Substitutions in a minibinder against a Listeriaceae DUF3967 domain-containing protein

The starting design was a 71-residue minibinder with three helices, modelled against a largely helical site on a DUF3967 domain-containing protein from Listeriaceae. The target sequence may be a single domain of that protein.

Target sequence: MEKEKALLEKQLEQALQKRRNLEDIQIGLIELNREKAKILMNFSDAWQGNQANTTIGKLQDEMEAEWRETRKNANALEDQLVEEQRQIRIQLERLEENNTNGAY

Starting design: MKKTAKEILEYIREGKEALKDFSKAFEEAKKKGTAKEFAEEFMSFKSNGPDPGKGLFSYVKEFVKALRKRR

A model of the two together, with the target as the first chain:
Amino acid sequence: MEKEKALLEKQLEQALQKRRNLEDIQIGLIELNREKAKILMNFSDAWQGNQANTTIGKLQDEMEAEWRETRKNANALEDQLVEEQRQIRIQLERLEENNTNGAY
Amino acid sequence: MKKTAKEILEYIREGKEALKDFSKAFEEAKKKGTAKEFAEEFMSFKSNGPDPGKGLFSYVKEFVKALRKRR
């Protein structure tokens, strides 16, 4: 019983560490997206005209679509980690209830 | 559809490297007065690429590599 509780508590700490690491991943994604925007501004400075505006607009749309997909992947990973943490806490609660009932 | 934390970290690392290489090649084109041709070639290369599903950074890296081979 105590060894099972200790294992679940270790798994919870690991899940919490994964969530902290994901926060760093989210920051890195934001930084990368800002670097893409700076490059696009440089294109706008170097290449102008009606054909250039259409082509740059298409590039902006593709960059935005990729950003949305990347953000969707990071959010899905966060949802997975939140669910993992929730399941571990449910198992800890059930283990504590069983110990209390079995103490008779 | 789901991606691991490792896969997302690799995407970030690949992206930063690709953007660094791209920026260096673009600055070289600006010094030569060929920045417009550079932008047009990149957009043509990306539009004619075999698979957009691999992501922007793969096309960026391949484009810079192709430019370096042509001189």

The binder's first helix ran along the target, with I8, L9 and I12 against target I25, L19 and F22 against target I39, and F26 reaching target F43 and A46. The second helix covered target F43, W47, T55 and L59, and the third met target L32, K36, M63 and E66. Binder K16 and K46 formed salt bridges with target E31 and E62, respectively. All structures and outcomes here were computed, and none was measured.

Round 1. V64R, in the binder's third helix, was predicted to be helpful and was carried forward. Neither valine nor arginine kept up a contact with the target, so local contacts did not explain the gain. Elsewhere, binder K16 and K20 came against target L32 and E35, respectively, and binder K30 gained a hydrogen bond to target N42. Binder I8 and Y11 lost touch with target L29, and I8 also left target A74.

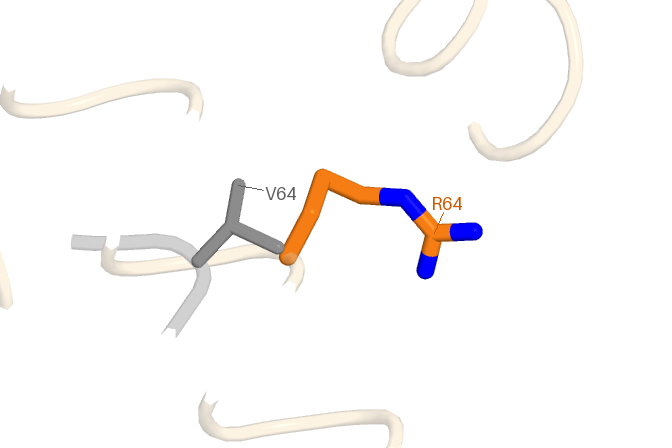
Binder V64R, with the old side chain gray and the new one orange; target residues, blue in the close-ups, are too distant to be drawn here. Each close-up shows one of several predicted models, with close polar atoms joined by dashes; only those that persist from model to model count as bonds in the text.

Round 2. The third-helix substitution F57V was expected to help, and it joined V64R in the best design so far. The phenylalanine had rested against target L32 and K36, whereas the valine only grazed target E66. Since giving up contact was favorable, the bulky ring may have fitted poorly here, and a smaller hydrophobic side chain may have let its neighbors settle.

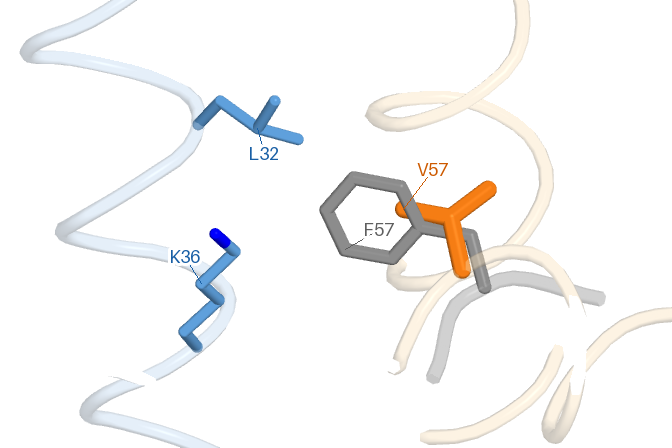
Binder F57V beside target L32 and K36.

Round 3. Together, L19E and K20R in the first helix were predicted to be very harmful and were dropped. Binder L19 had sat among target L32, E35, K36 and I39, with binder K20 against target E35. The variant could not be placed reliably on the target. A likely cause was the carboxylate at position 19, which would be costly to bury in a partly hydrophobic site beside target E35, although the two substitutions were not separated.

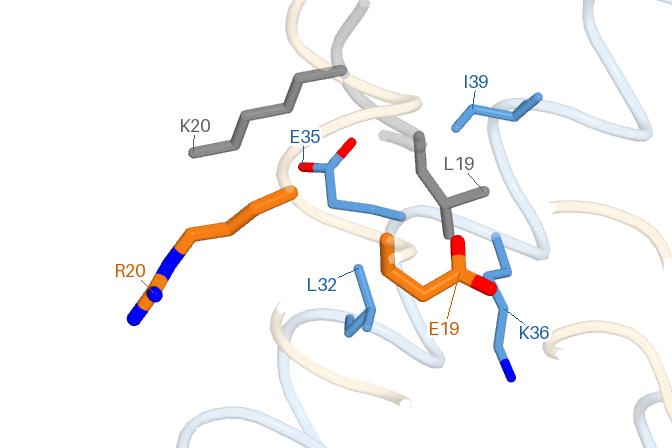
Binder L19E and K20R with target L32, E35, K36 and I39.

Round 4. R71M, at the binder's C terminus, was expected to hurt and was not kept. Neither side chain made lasting contact with the target, but the salt bridge from binder K46 to target E62 disappeared. The contacts did not show how removing a terminal positive charge would have that effect.

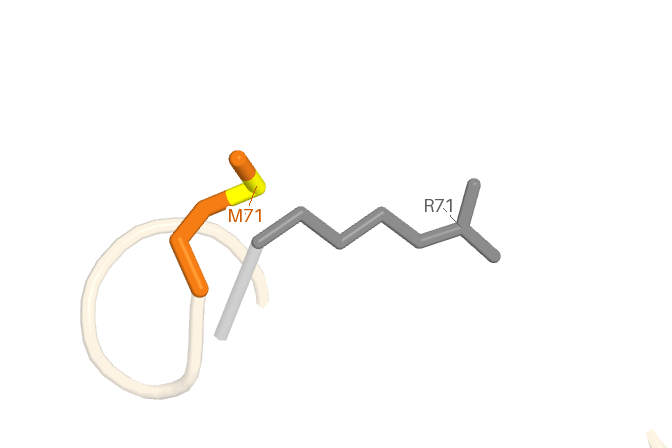
Binder R71M, with no target residue near enough to draw.

Round 5. V60D, in the third helix, was predicted to be very harmful, and valine stayed. The valine had no persistent target contact, yet with aspartate no dependable binding arrangement emerged. Aspartate is charged and a poor helix former, so it may have disturbed the binder's own packing.

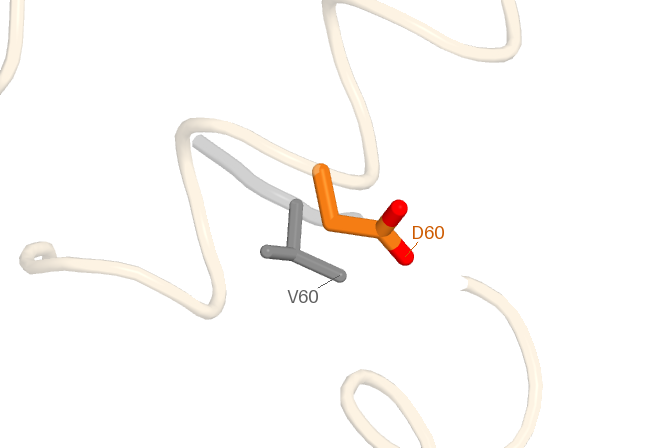
Binder V60D, with no target residue within drawing distance.

Round 6. F26V, in the first helix, was expected to hurt greatly and was discarded. The phenylalanine had spanned target N42, F43 and A46, while the valine reached only N42. The short, branched side chain thus gave up the hydrophobic part of the patch, suggesting that this position depended on the reach and broad face of the ring.

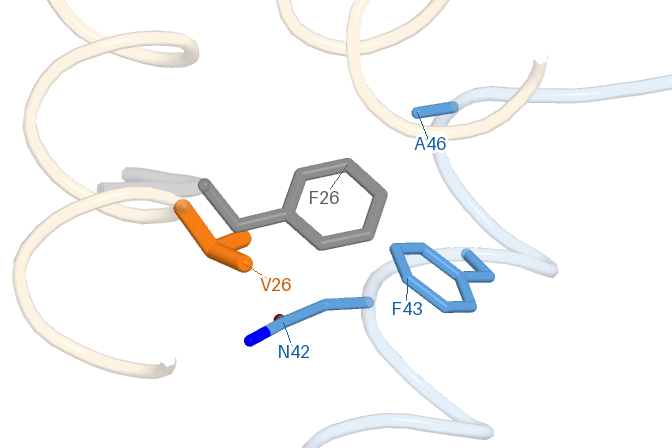
Binder F26V with target N42, F43 and A46.

Round 7. The combination of L9F, K16L, A39M and L56W, spread over all three helices, was predicted to be harmful and was not adopted. Binder F9 kept target I25 but lost D24, and binder L16 stayed against target E31 and L32 without the lysine's salt bridge. Binder M39 added target W47. Binder W56 exchanged target K36 for I39 and L59, keeping target M63 and the backbone hydrogen bond to target E66. Meanwhile, binder M43 lost target F43 and W47, and binder K30 lost a salt bridge to target D45. Lost charge pairs or crowding may have outweighed the added hydrophobic contact, but no single substitution could be blamed.

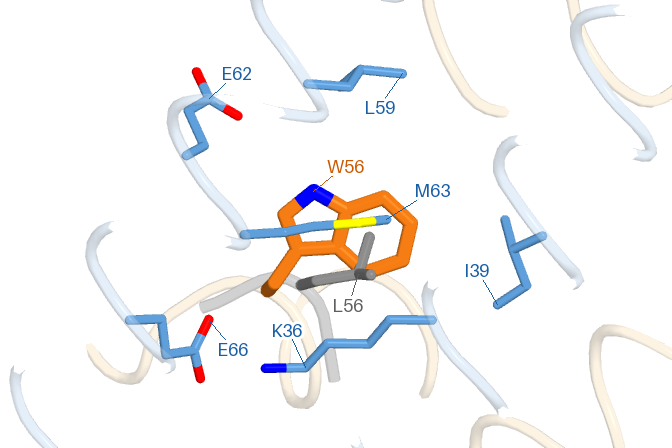
Binder L56W among target K36, I39, L59, E62, M63 and E66.

Round 8. Y11E in the first helix and A35G in the second were jointly predicted to be helpful, and both were carried forward. The tyrosine had leaned on target L32 and T70, whereas the glutamate held no regular contact. Position 35 only brushed target A46, before and after. New contacts appeared between binder A5 and target N21, and between binder K30 and target A46. The benefit may have come from a small adjustment in fit, and it could not be assigned to either substitution alone.

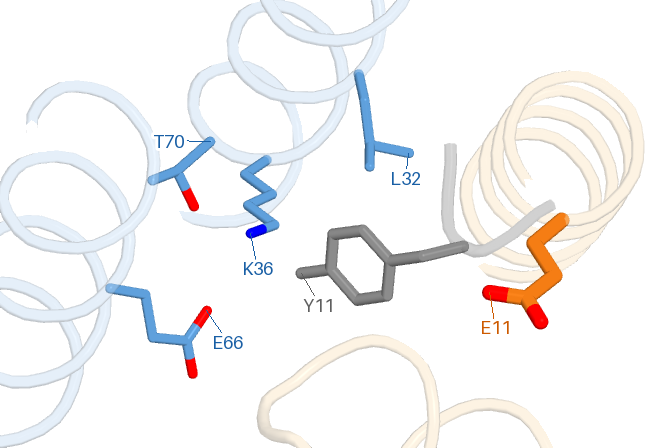
Binder Y11E with target L32, K36, E66 and T70.

Round 9. A5L in the first helix, with K36E, A39V and M43F in the second, was expected to help, and all four entered the best design so far. Where alanine had touched only target N21, binder L5 also reached target K18 and I25. Binder E36 stayed on target W47, and binder V39 on target F43 and W47. The methionine at binder position 43 had met target F43 and T55, and the new ring added target W47, I56 and L59. Binder K30 lost its links to target N42, D45 and A46. Fuller hydrophobic packing at both ends of the site plausibly outweighed that loss, though the credit belonged to the set.

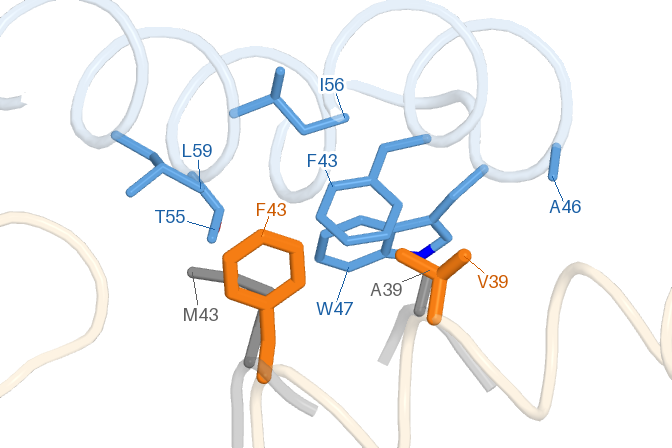
Binder M43F and A39V with target F43, A46, W47, T55, I56 and L59.

Round 10. Pairing I8M in the first helix with V60D in the third was predicted to be harmful, and neither was kept. Methionine touched target I25 as isoleucine had, and binder D60 formed a new salt bridge with target K36. However, the binder shifted, taking its L19 away from target E35 and its L56 away from target M63. The new charge pair apparently did not repay the disturbed packing.

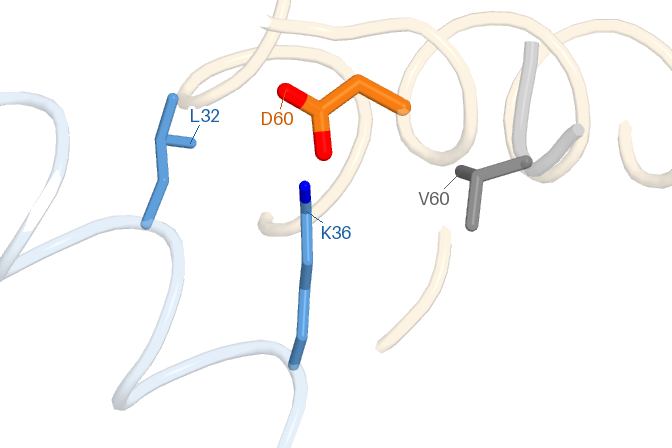
Binder V60D with target L32 and K36, the old binder laid onto the new pose.

Round 11. L5A, K16R, L19F and F43L were together expected to hurt severely and were rejected. The variant had no trustworthy placement, so its contacts could not be read. Alanine at binder position 5 would shorten the reach toward target K18 and I25, and leucine at binder position 43 would remove the ring beside target W47, I56 and L59. The other two substitutions altered the salt-bridge partner of target E31 and enlarged the side chain lodged among target L32, E35 and I39. Any of these could have contributed.

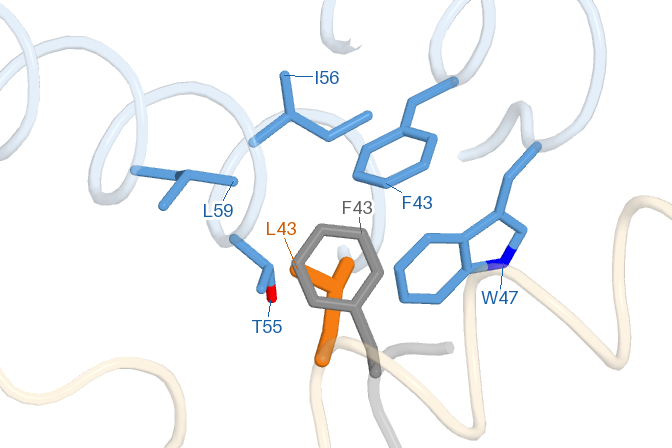
Binder F43L with target F43, W47, T55, I56 and L59.

Round 12. L9W and F22L in the first helix, with V39D and E40P in the second, were predicted to be very harmful and were set aside. No reliable complex was obtained. Previously, binder L9 had lain against target N21, D24 and I25, and binder F22 against target I39 and F43. V39D put a charge where valine had met the rings of target F43 and W47. E40P replaced a hydrogen-bond partner of target W47 with a residue that tends to break helices. These last two were chemically plausible causes, but neither was tested alone.

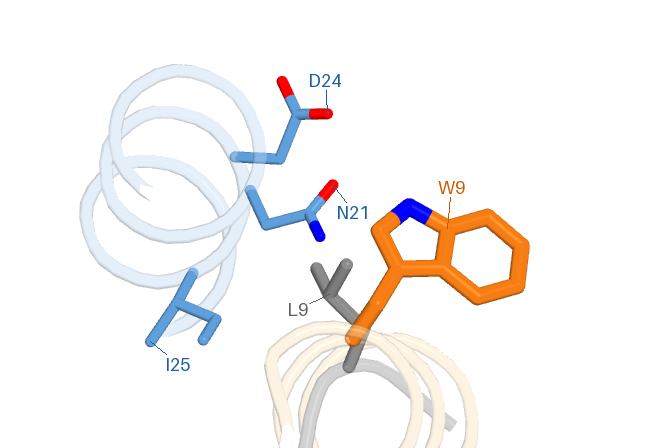
Binder L9W with target N21, D24 and I25, the variant laid onto the earlier design's pose.

Round 13. V60D alone, now made in the round 9 design, was expected to hurt greatly and was not retained. The aspartate only skimmed target K36. The binder shifted, and although its F42 gained target L59, its L19 and L56 again lost target E35 and M63, respectively. V60D was therefore enough to produce the losses seen in round 10, where I8M may have softened the harm.

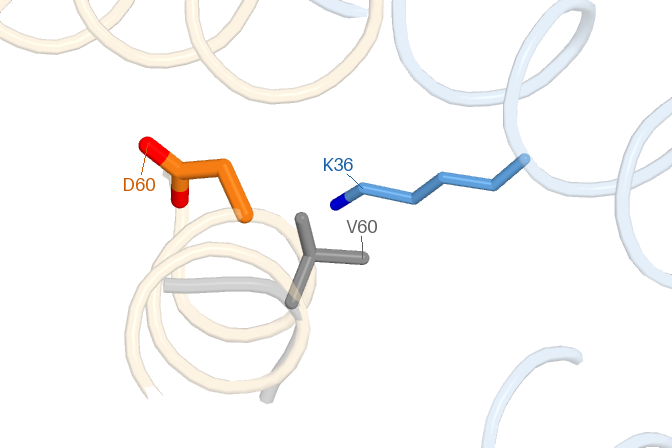
Binder V60D near target K36, the old binder laid onto the new pose.

Round 14. The first-helix set L9V, K16L, F22Y and F26S was predicted to be very harmful, leaving the best design so far unchanged. Binder V9 no longer reached target N21, and binder L16 gained target E35 but gave up the salt bridge to target E31. Binder Y22 kept target I39 and F43 and added a hydrogen bond to target N42. Binder S26 lost target F43 and A46 and scarcely met N42, while binder E36 and E40 both parted from target W47. The result was consistent with the cost of shrinking position 26 in round 6, although the other substitutions may have shared in it.

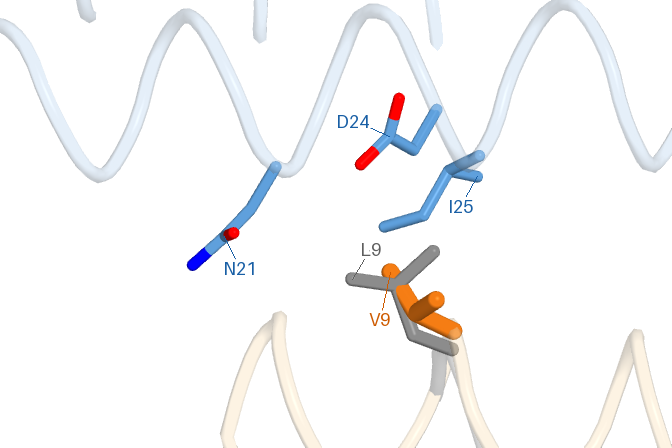
Binder L9V with target N21, D24 and I25.

Round 15. V60D and L67V, both in the third helix, were expected to hurt severely and were dropped. Position 67 had no sustained target contact with either side chain, and binder D60 made only glancing contact with target K36. The binder moved, once more separating its L19 from target E35 and its L56 from target M63. The pattern resembled that of V60D alone, with no sign of rescue by L67V.

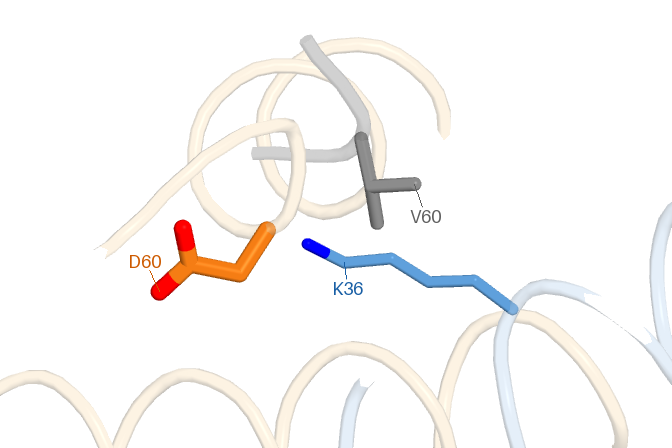
Binder V60D and target K36, with the old binder overlaid on the new pose.

Round 16. K24E, in the first helix, was predicted to be harmless but brought no clear benefit, so lysine stayed. Neither residue engaged the target consistently, which may explain why reversing the charge mattered so little. Elsewhere, binder P52 gained a contact with target L59.

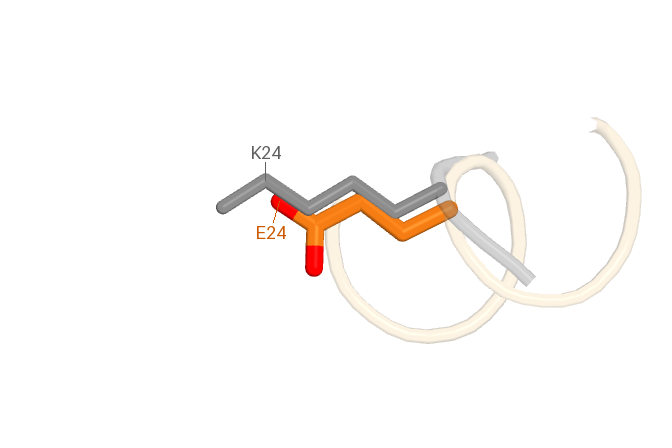
Binder K24E, with no target residue close enough to show.

The best design overall came from round 9 and carried A5L, Y11E, A35G, K36E, A39V, M43F, F57V and V64R. Together, these substitutions were predicted to be very helpful relative to the start, and the interface was modelled with confidence.

Final design: MKKTLKEILEEIREGKEALKDFSKAFEEAKKKGTGEEFVEEFFSFKSNGPDPGKGLVSYVKEFRKALRKRR

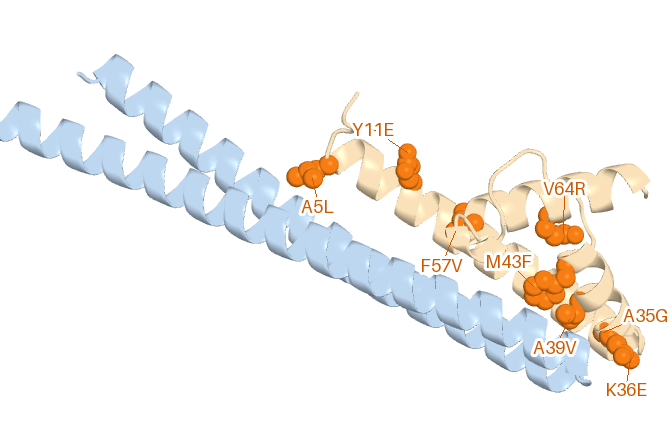
The whole final complex, with the target pale blue, the binder pale orange and the side chains that differ from the start as orange spheres.

The predictions favored a long hydrophobic binder face. At one end, aliphatic L5, I8, L9 and I12 surrounded target I25. In the middle, binder L19 fitted among target L32, E35 and I39, binder L56 met target K36 and M63, and binder K16 supplied a positive partner for target E31. At the other end, binder phenylalanines 22, 26, 42 and 43 gathered around target F43, while binder E36, V39, E40 and F43 covered target W47. Size had to suit the position, with phenylalanine preferred over valine at binder position 26 and the reverse at 57. Away from direct contact, arginine was favored at binder positions 64 and 71.

The predictions most clearly disfavored shrinking binder F26 and placing aspartate at binder position 60, even when it formed a salt bridge. With less certainty, because the substitutions came in groups, they also argued against acidic residues at binder positions 19 and 39, proline at 40 and loss of the positive charge at 16.